Antibody variants against a putative phage-related DNA-binding protein

The surface covered by this antibody Fv comprised a helical patch, an adjoining loop and the N-terminal segment of its target, a putative phage-related DNA-binding protein from Burkholderiaceae. All structures were predicted, and each effect reflects a computed assessment of the interface rather than a measurement.

Target sequence: MHRHVDTLPEVGHSRWRQIAPFVGVCRETWRKLCLSGRAPQPIQLSPRCTVWKNTEIHRYLSDPLRYRDG

Starting design: VH: EVQLVQSGAEVKKPGSSVKVSCKASGGTLSNYYISWVRQAPGQGLEWMGGILQILGTTNYAQKFQGRVTITADESTSTAYMELSSLRSEDTAVYYCARARLPMGQLFDSWGQGTLVTVSS VL: NFMLTQPHSVSESPGKTVTISCTRSSGDIDGQYVYWYQQRPGSAPTTVIYRDSSRPSGVPDRFSGSIDSSSNSASLTISGLKTEDEADYYCQSLESDLFYLVFGGGTKLTVL

Modelled complex:
Amino acid sequence: MHRHVDTLPEVGHSRWRQIAPFVGVCRETWRKLCLSGRAPQPIQLSPRCTVWKNTEIHRYLSDPLRYRDG
Amino acid sequence: EVQLVQSGAEVKKPGSSVKVSCKASGGTLSNYYISWVRQAPGQGLEWMGGILQILGTTNYAQKFQGRVTITADESTSTAYMELSSLRSEDTAVYYCARARLPMGQLFDSWGQGTLVTVSS
Amino acid sequence: NFMLTQPHSVSESPGKTVTISCTRSSGDIDGQYVYWYQQRPGSAPTTVIYRDSSRPSGVPDRFSGSIDSSSNSASLTISGLKTEDEADYYCQSLESDLFYLVFGGGTKLTVL
């Protein structure tokens, strides 16, 4: 996933630095939202690589207040 | 289309506070990140902080932490920035700008600016 | 926790091409999107480039943005320079962990 993409990709996965411009919160707030089911669940690919599924991020962005994991 | 209209210019004494308003005409603030950016005379742009309206969460530049409060009122589609303990170096034009979440940090509208003059 | 450094001023003749640099002091330039703003005297800024290289609707295609990882910098290029392009230009990037916006110091473009 790279810097020359005009928007957050529709498929695949993104890392925090790719998501941050679109969600408007700091990393810790995003973590808390994810833990409570109010934002997409993270996928731990390795100890230092956490990603989120792009389809779930787009679902969140369409209605952040009503998003629920599931 | 949507315009951000800010409150008028203010002249303040050192040690006082100022509260600048930013009203969105023809829309809501709910899906927007509202930033406040200031510009001292002859100087560059300086981000102060912002608010994600739908969650009510704020982020502040470290320089202004403790002196700035950013709020929003959904019912009037108005955001506010209050800066306390004013000093002469706080003399600046204060801008609000908004960015819609699905577009990331693309600021699609800026307010006209509010000149705040702090003089003794 | 980084700075964005721009030249204080640049100048060029109408019809020519100018490039304005934006160098990141720490961390990788390609680790976060870069945005570019134009500000004419007495006016609020407007966005001319977002997310490194994209143009908002209404911005002419003679404005382009690019990233150079080797120099850790971003660039705004304006081709076919017009007198109406005379303005101050700012780059901006996000500090994503604490979520705050960092602006470059600004560049005054003079069209002679």

Numbering runs sequentially along each chain. Antibody residues are marked heavy or light, and unmarked residues belong to the target.

1. The first candidate carried heavy M103S, replacing a CDR-H3 methionine that grazed F22. The change was predicted to be severely damaging. No reliable pose emerged, and so slight an original contact did not explain the loss. The starting sequence remained the working design.

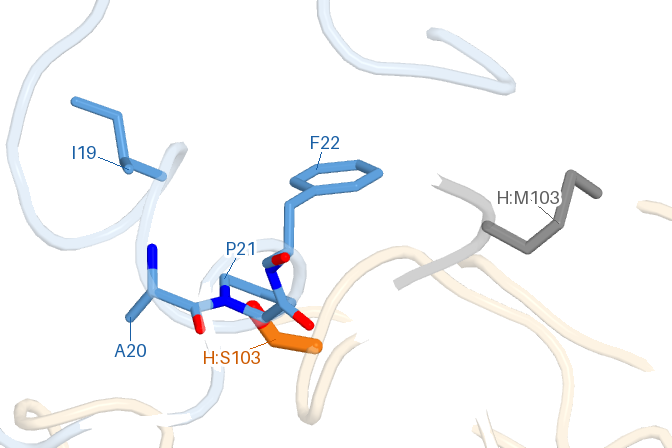
Heavy M103S is laid onto the earlier pose near I19, A20, P21 and F22, with the old side chain gray, the new one orange and target residues blue. The close-ups each come from a single predicted structure, whose polar contacts are dashed; the text counts only contacts that most of the models share.

2. Heavy P102G and Q105N were combined in CDR-H3, where the proline had brushed F22 and the glutamine had rested against P21. The pair was computed to be favorable and entered the working design. Heavy G102 and N105 formed backbone-to-backbone hydrogen bonds with F22 and P21, respectively, and light D97 gained a hydrogen bond to W16. A more flexible, less bulky loop may have brought its main chain closer, although neither change was tested alone.

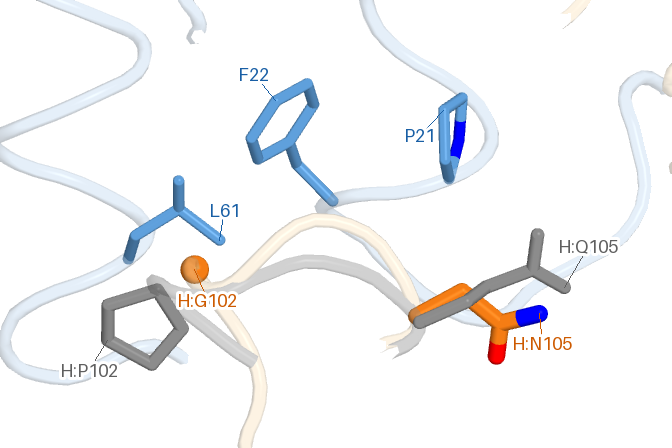
Heavy P102G and Q105N are shown with P21, F22 and L61.

3. In CDR-L1, light G31Y and Q32H replaced two partners of R17: the glycine had hydrogen-bonded to it through its own backbone, and the glutamine had bonded to the arginine's backbone. This candidate was far inferior by the score and was set aside. It could not be placed reliably on the target, perhaps because two rings crowded the loop.

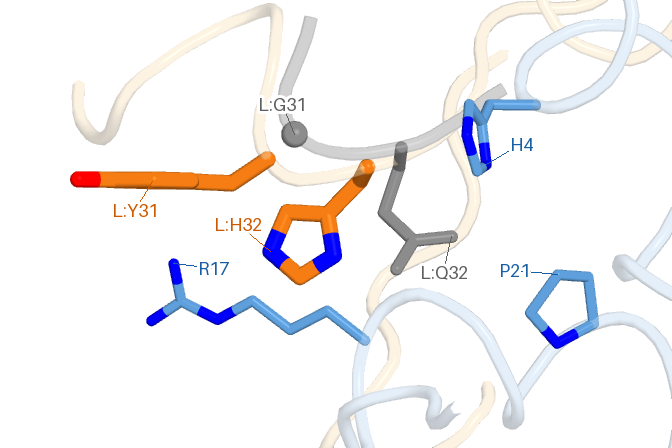
Light G31Y and Q32H appear with H4, R17 and P21.

4. Heavy T57A shortened a CDR-H2 residue in marginal contact with V25 and T29. The change was expected to help and was kept. Alanine touched the same residues just as faintly, while light D97 lost its hydrogen bond to W16, so the contacts left the gain unexplained.

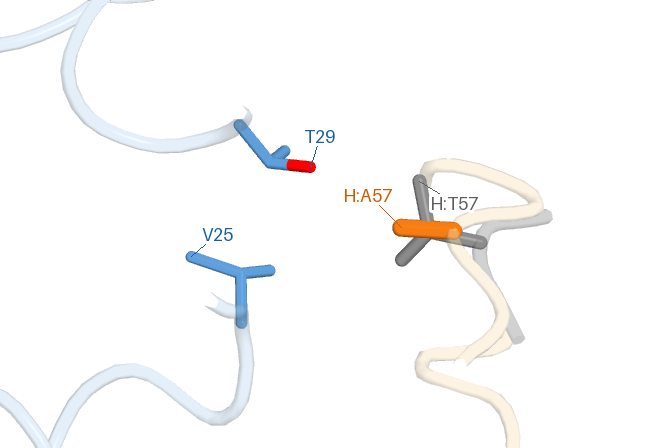
Heavy T57A is shown beside V25 and T29.

5. Heavy G104I and light G31Y replaced two glycines, the first grazing P21 and F22 from CDR-H3, the second now only brushing R17. Together they were predicted to destabilize the complex greatly, and both were dropped. Isoleucine lay against P21, tyrosine lay against R17, and heavy L52 and N59 reached G24. However, heavy N105 lost its backbone bond to P21, and packing disappeared between heavy L101 and V23 and between light Y33 and P21. The added bulk probably displaced central contacts.

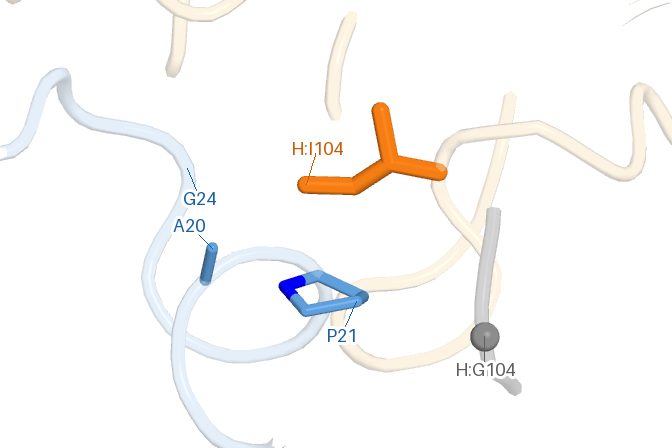
Heavy G104I appears with A20, P21 and G24, the old binder laid onto the new pose.

6. Heavy G104W alone altered the same glycine near P21 and F22. It was computed to be strongly unfavorable, so glycine stayed. Tryptophan made only glancing contact, and the backbone bond between heavy N105 and P21 again vanished. That shared loss suggested that a large side chain here disturbed the loop's approach to the helix.

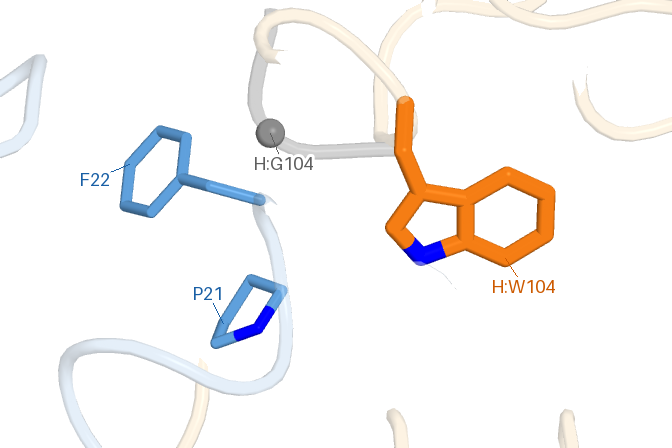
Heavy G104W is shown with P21 and F22.

7. Light Q32E was paired with light S96Y in CDR-L3. The glutamine had hydrogen-bonded to the R17 backbone, and the serine's backbone to W16. Expected to hurt, the pair was not retained. Glutamate formed a salt bridge with R17, tyrosine covered R17, A20 and P21, and light D97 bonded to W16, but light L94 lost its packing against A20. The new interactions apparently did not repay the loss of the original ones.

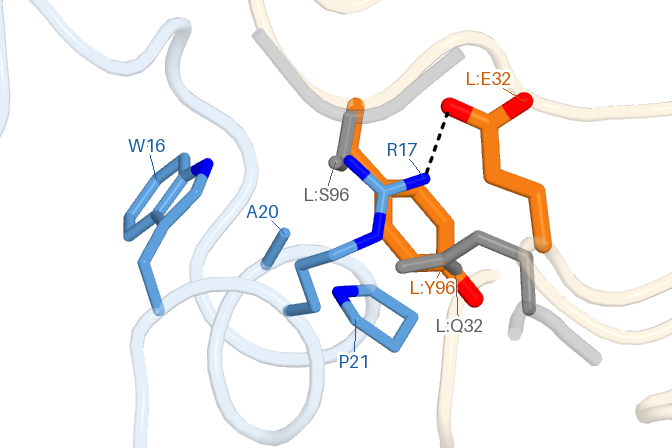
Light Q32E and S96Y appear among W16, R17, A20 and P21.

8. Heavy I54A trimmed a CDR-H2 side chain resting on L65, while heavy G102K replaced the glycine bonded to the F22 backbone. The combination was predicted to be tolerated, without benefit, and the working design stood. Both contacts faded, but heavy L55 settled against L65 and heavy L101 against F22, which may have compensated.

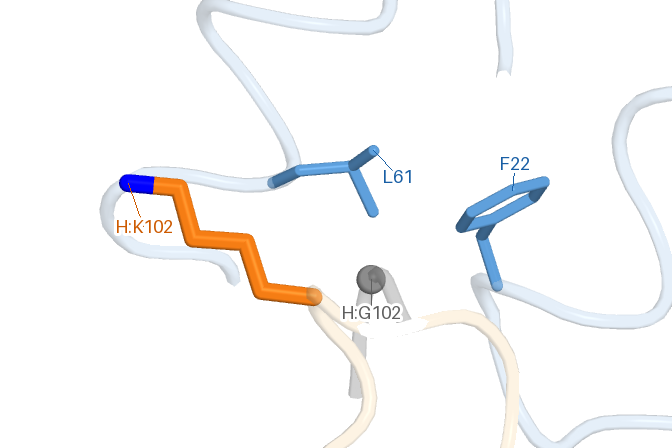
Heavy G102K is shown near F22 and L61.

9. Light L98K put a charge at a CDR-L3 position that skimmed C26. The change was computed to be neutral and was not adopted. Lysine made equally little contact, consistent with a peripheral position where a charge could remain in water.

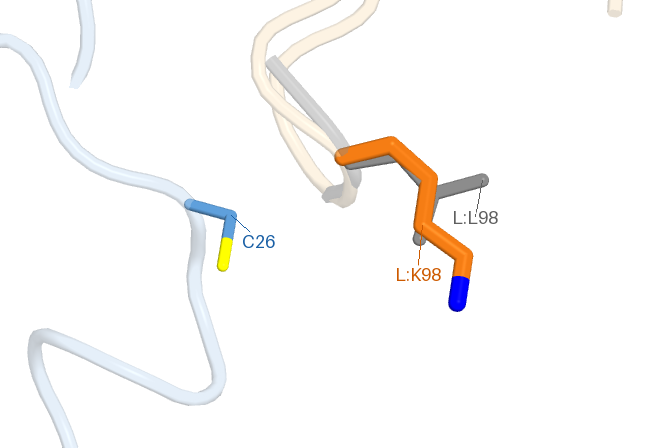
Light L98K appears beside C26.

10. Heavy M103S was combined with light S54N in CDR-L2. The methionine had grazed F22, and the serine had lacked a consistent partner. This candidate was superior by the score and became the working design. Light N54 hydrogen-bonded to D6, light D52 gained packing and a hydrogen bond with H4, and light Y33 settled against V5, while heavy S103 still only grazed F22. A closer hold on the N-terminal segment plausibly supplied the gain, although the two contributions were not separated. The contrast with the first candidate might reflect either the accompanying change or the remodelled CDR-H3.

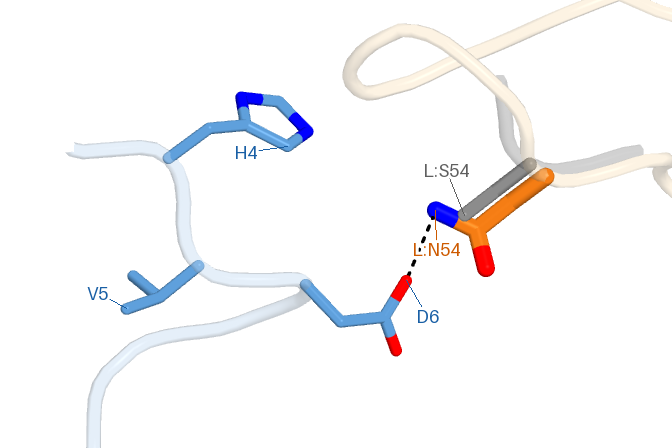
Light S54N is shown with H4, V5 and D6.

11. Heavy A57L enlarged the alanine at the fringe of V25 and T29. It was predicted to destabilize the complex, and alanine was retained. Leucine pressed against V25, and neighboring heavy residues gained packing at G24 and P64, but light Y33 lost its packing with V5 and light D52 its contacts with H4. Bulk here may have tilted the antibody away from the N-terminal segment, in keeping with alanine also outranking threonine.

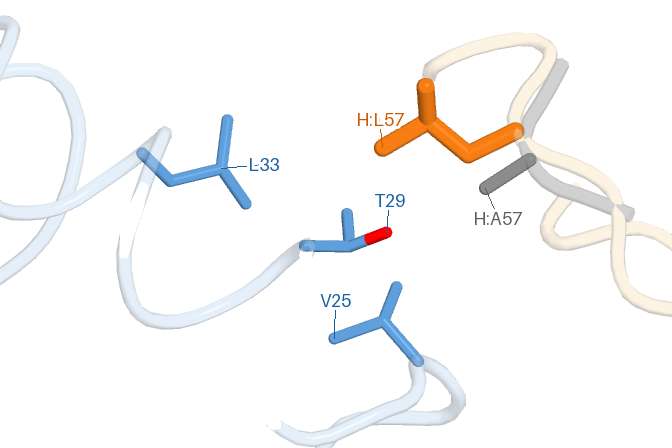
Heavy A57L appears with V25, T29 and L33.

12. Heavy L101R and light F99M altered both CDR3 loops. The leucine had nestled among V23, L61 and P64, and the phenylalanine had covered G24, V25 and C26. The pair was expected to hurt badly and was discarded. Arginine kept P64 and hydrogen-bonded to the L61 backbone but lost V23, whereas methionine kept all three partners. A charge in a nonpolar patch was a likely cost, though losing the flat aromatic ring could also have mattered.

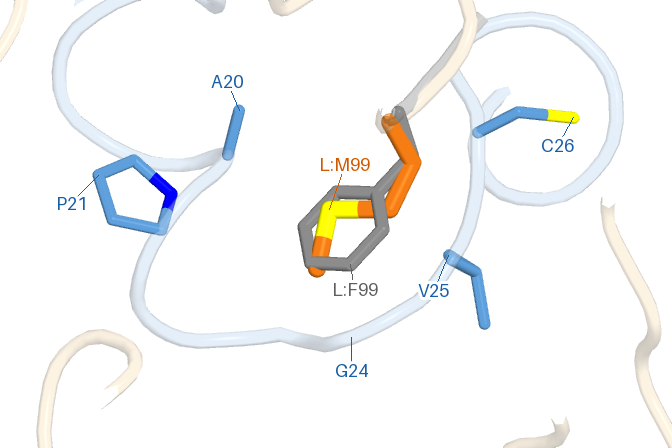
Light F99M is shown with A20, P21, G24, V25 and C26.

13. Light L94F replaced a CDR-L3 leucine seated against A20 and P21. The result was computed to be unfavorable, leaving leucine in place. Phenylalanine retained only P21, and light D52 lost its packing with H4, although heavy Y33 gained packing with G24. The rigid ring probably fitted the helix less well than the branched side chain.

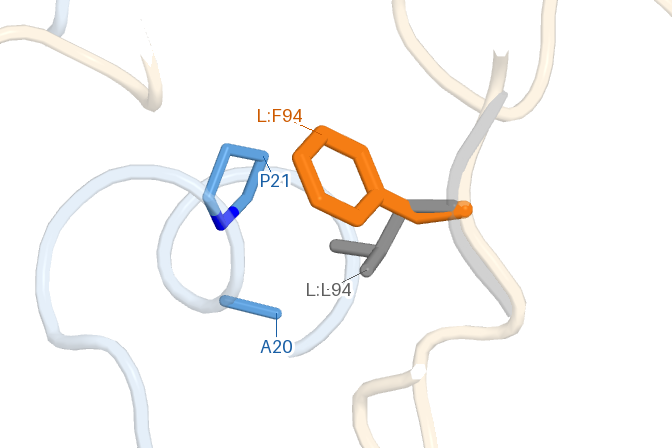
Light L94F appears beside A20 and P21.

14. Light Q32R and S96G replaced the glutamine bonded to the R17 backbone and the serine whose main chain bonded to W16. They were predicted to be highly damaging and were not kept. No dependable pose was obtained. Repulsion from R17 and a slacker CDR-L3 were both possible causes.

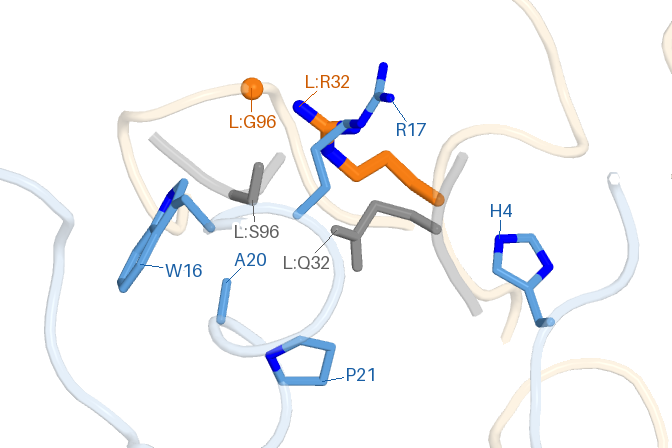
Light Q32R and S96G are shown with H4, W16, R17, A20 and P21.

15. Heavy Y33W in CDR-H1 accompanied light G31N, at positions that had faintly touched G24 and R17, respectively. By the score this candidate was inferior, and the working design was unchanged. Tryptophan remained marginal, while asparagine lay against R17 and hydrogen-bonded to it. These contacts did not account for the decline.

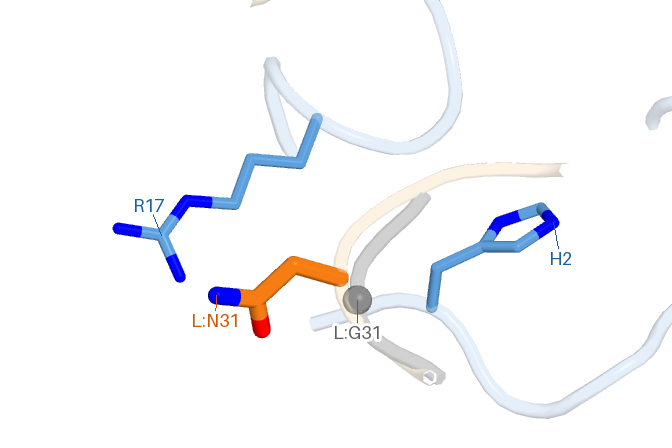
Light G31N appears with H2 and R17.

The best design was the tenth candidate, carrying heavy T57A, P102G, M103S and Q105N with light S54N. It was far superior to the start by the score, and its interface was predicted with confidence.

Final design: VH: EVQLVQSGAEVKKPGSSVKVSCKASGGTLSNYYISWVRQAPGQGLEWMGGILQILGATNYAQKFQGRVTITADESTSTAYMELSSLRSEDTAVYYCARARLGSGNLFDSWGQGTLVTVSS VL: NFMLTQPHSVSESPGKTVTISCTRSSGDIDGQYVYWYQQRPGSAPTTVIYRDSNRPSGVPDRFSGSIDSSSNSASLTISGLKTEDEADYYCQSLESDLFYLVFGGGTKLTVL

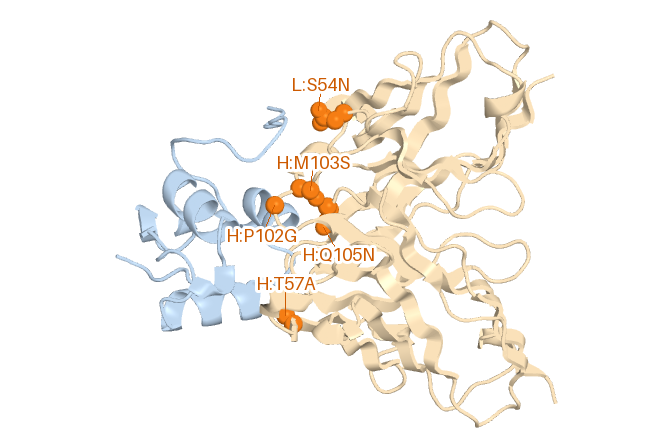
The whole final complex is shown with the target pale blue, the binder pale orange and side chains that differ from the start as orange spheres.

The predictions favored a compact CDR-H3 whose backbone, at heavy G102 and N105, bonded to F22 and P21, with glycine retained at heavy 104. Around it they favored nonpolar side chains: heavy L101 against V23, L61 and P64, light L94 against A20 and P21, and light F99 across G24 to C26. Aromatic light Y33 bridged the helix and the N-terminal segment, where polar light R51, D52 and N54 supplied hydrogen bonds to H4, D6 and T7. Light Q32, S96 and D97 added bonds to R17, W16 and R27, respectively.

The predictions disfavored bulk at heavy 57 and 104 and phenylalanine at light 94. Less certainly, because the changes came in pairs, they disfavored arginine at heavy 101 and replacement of light G31, Q32, S96 or F99. Added contacts from larger side chains brought no predicted gain when established ones were lost.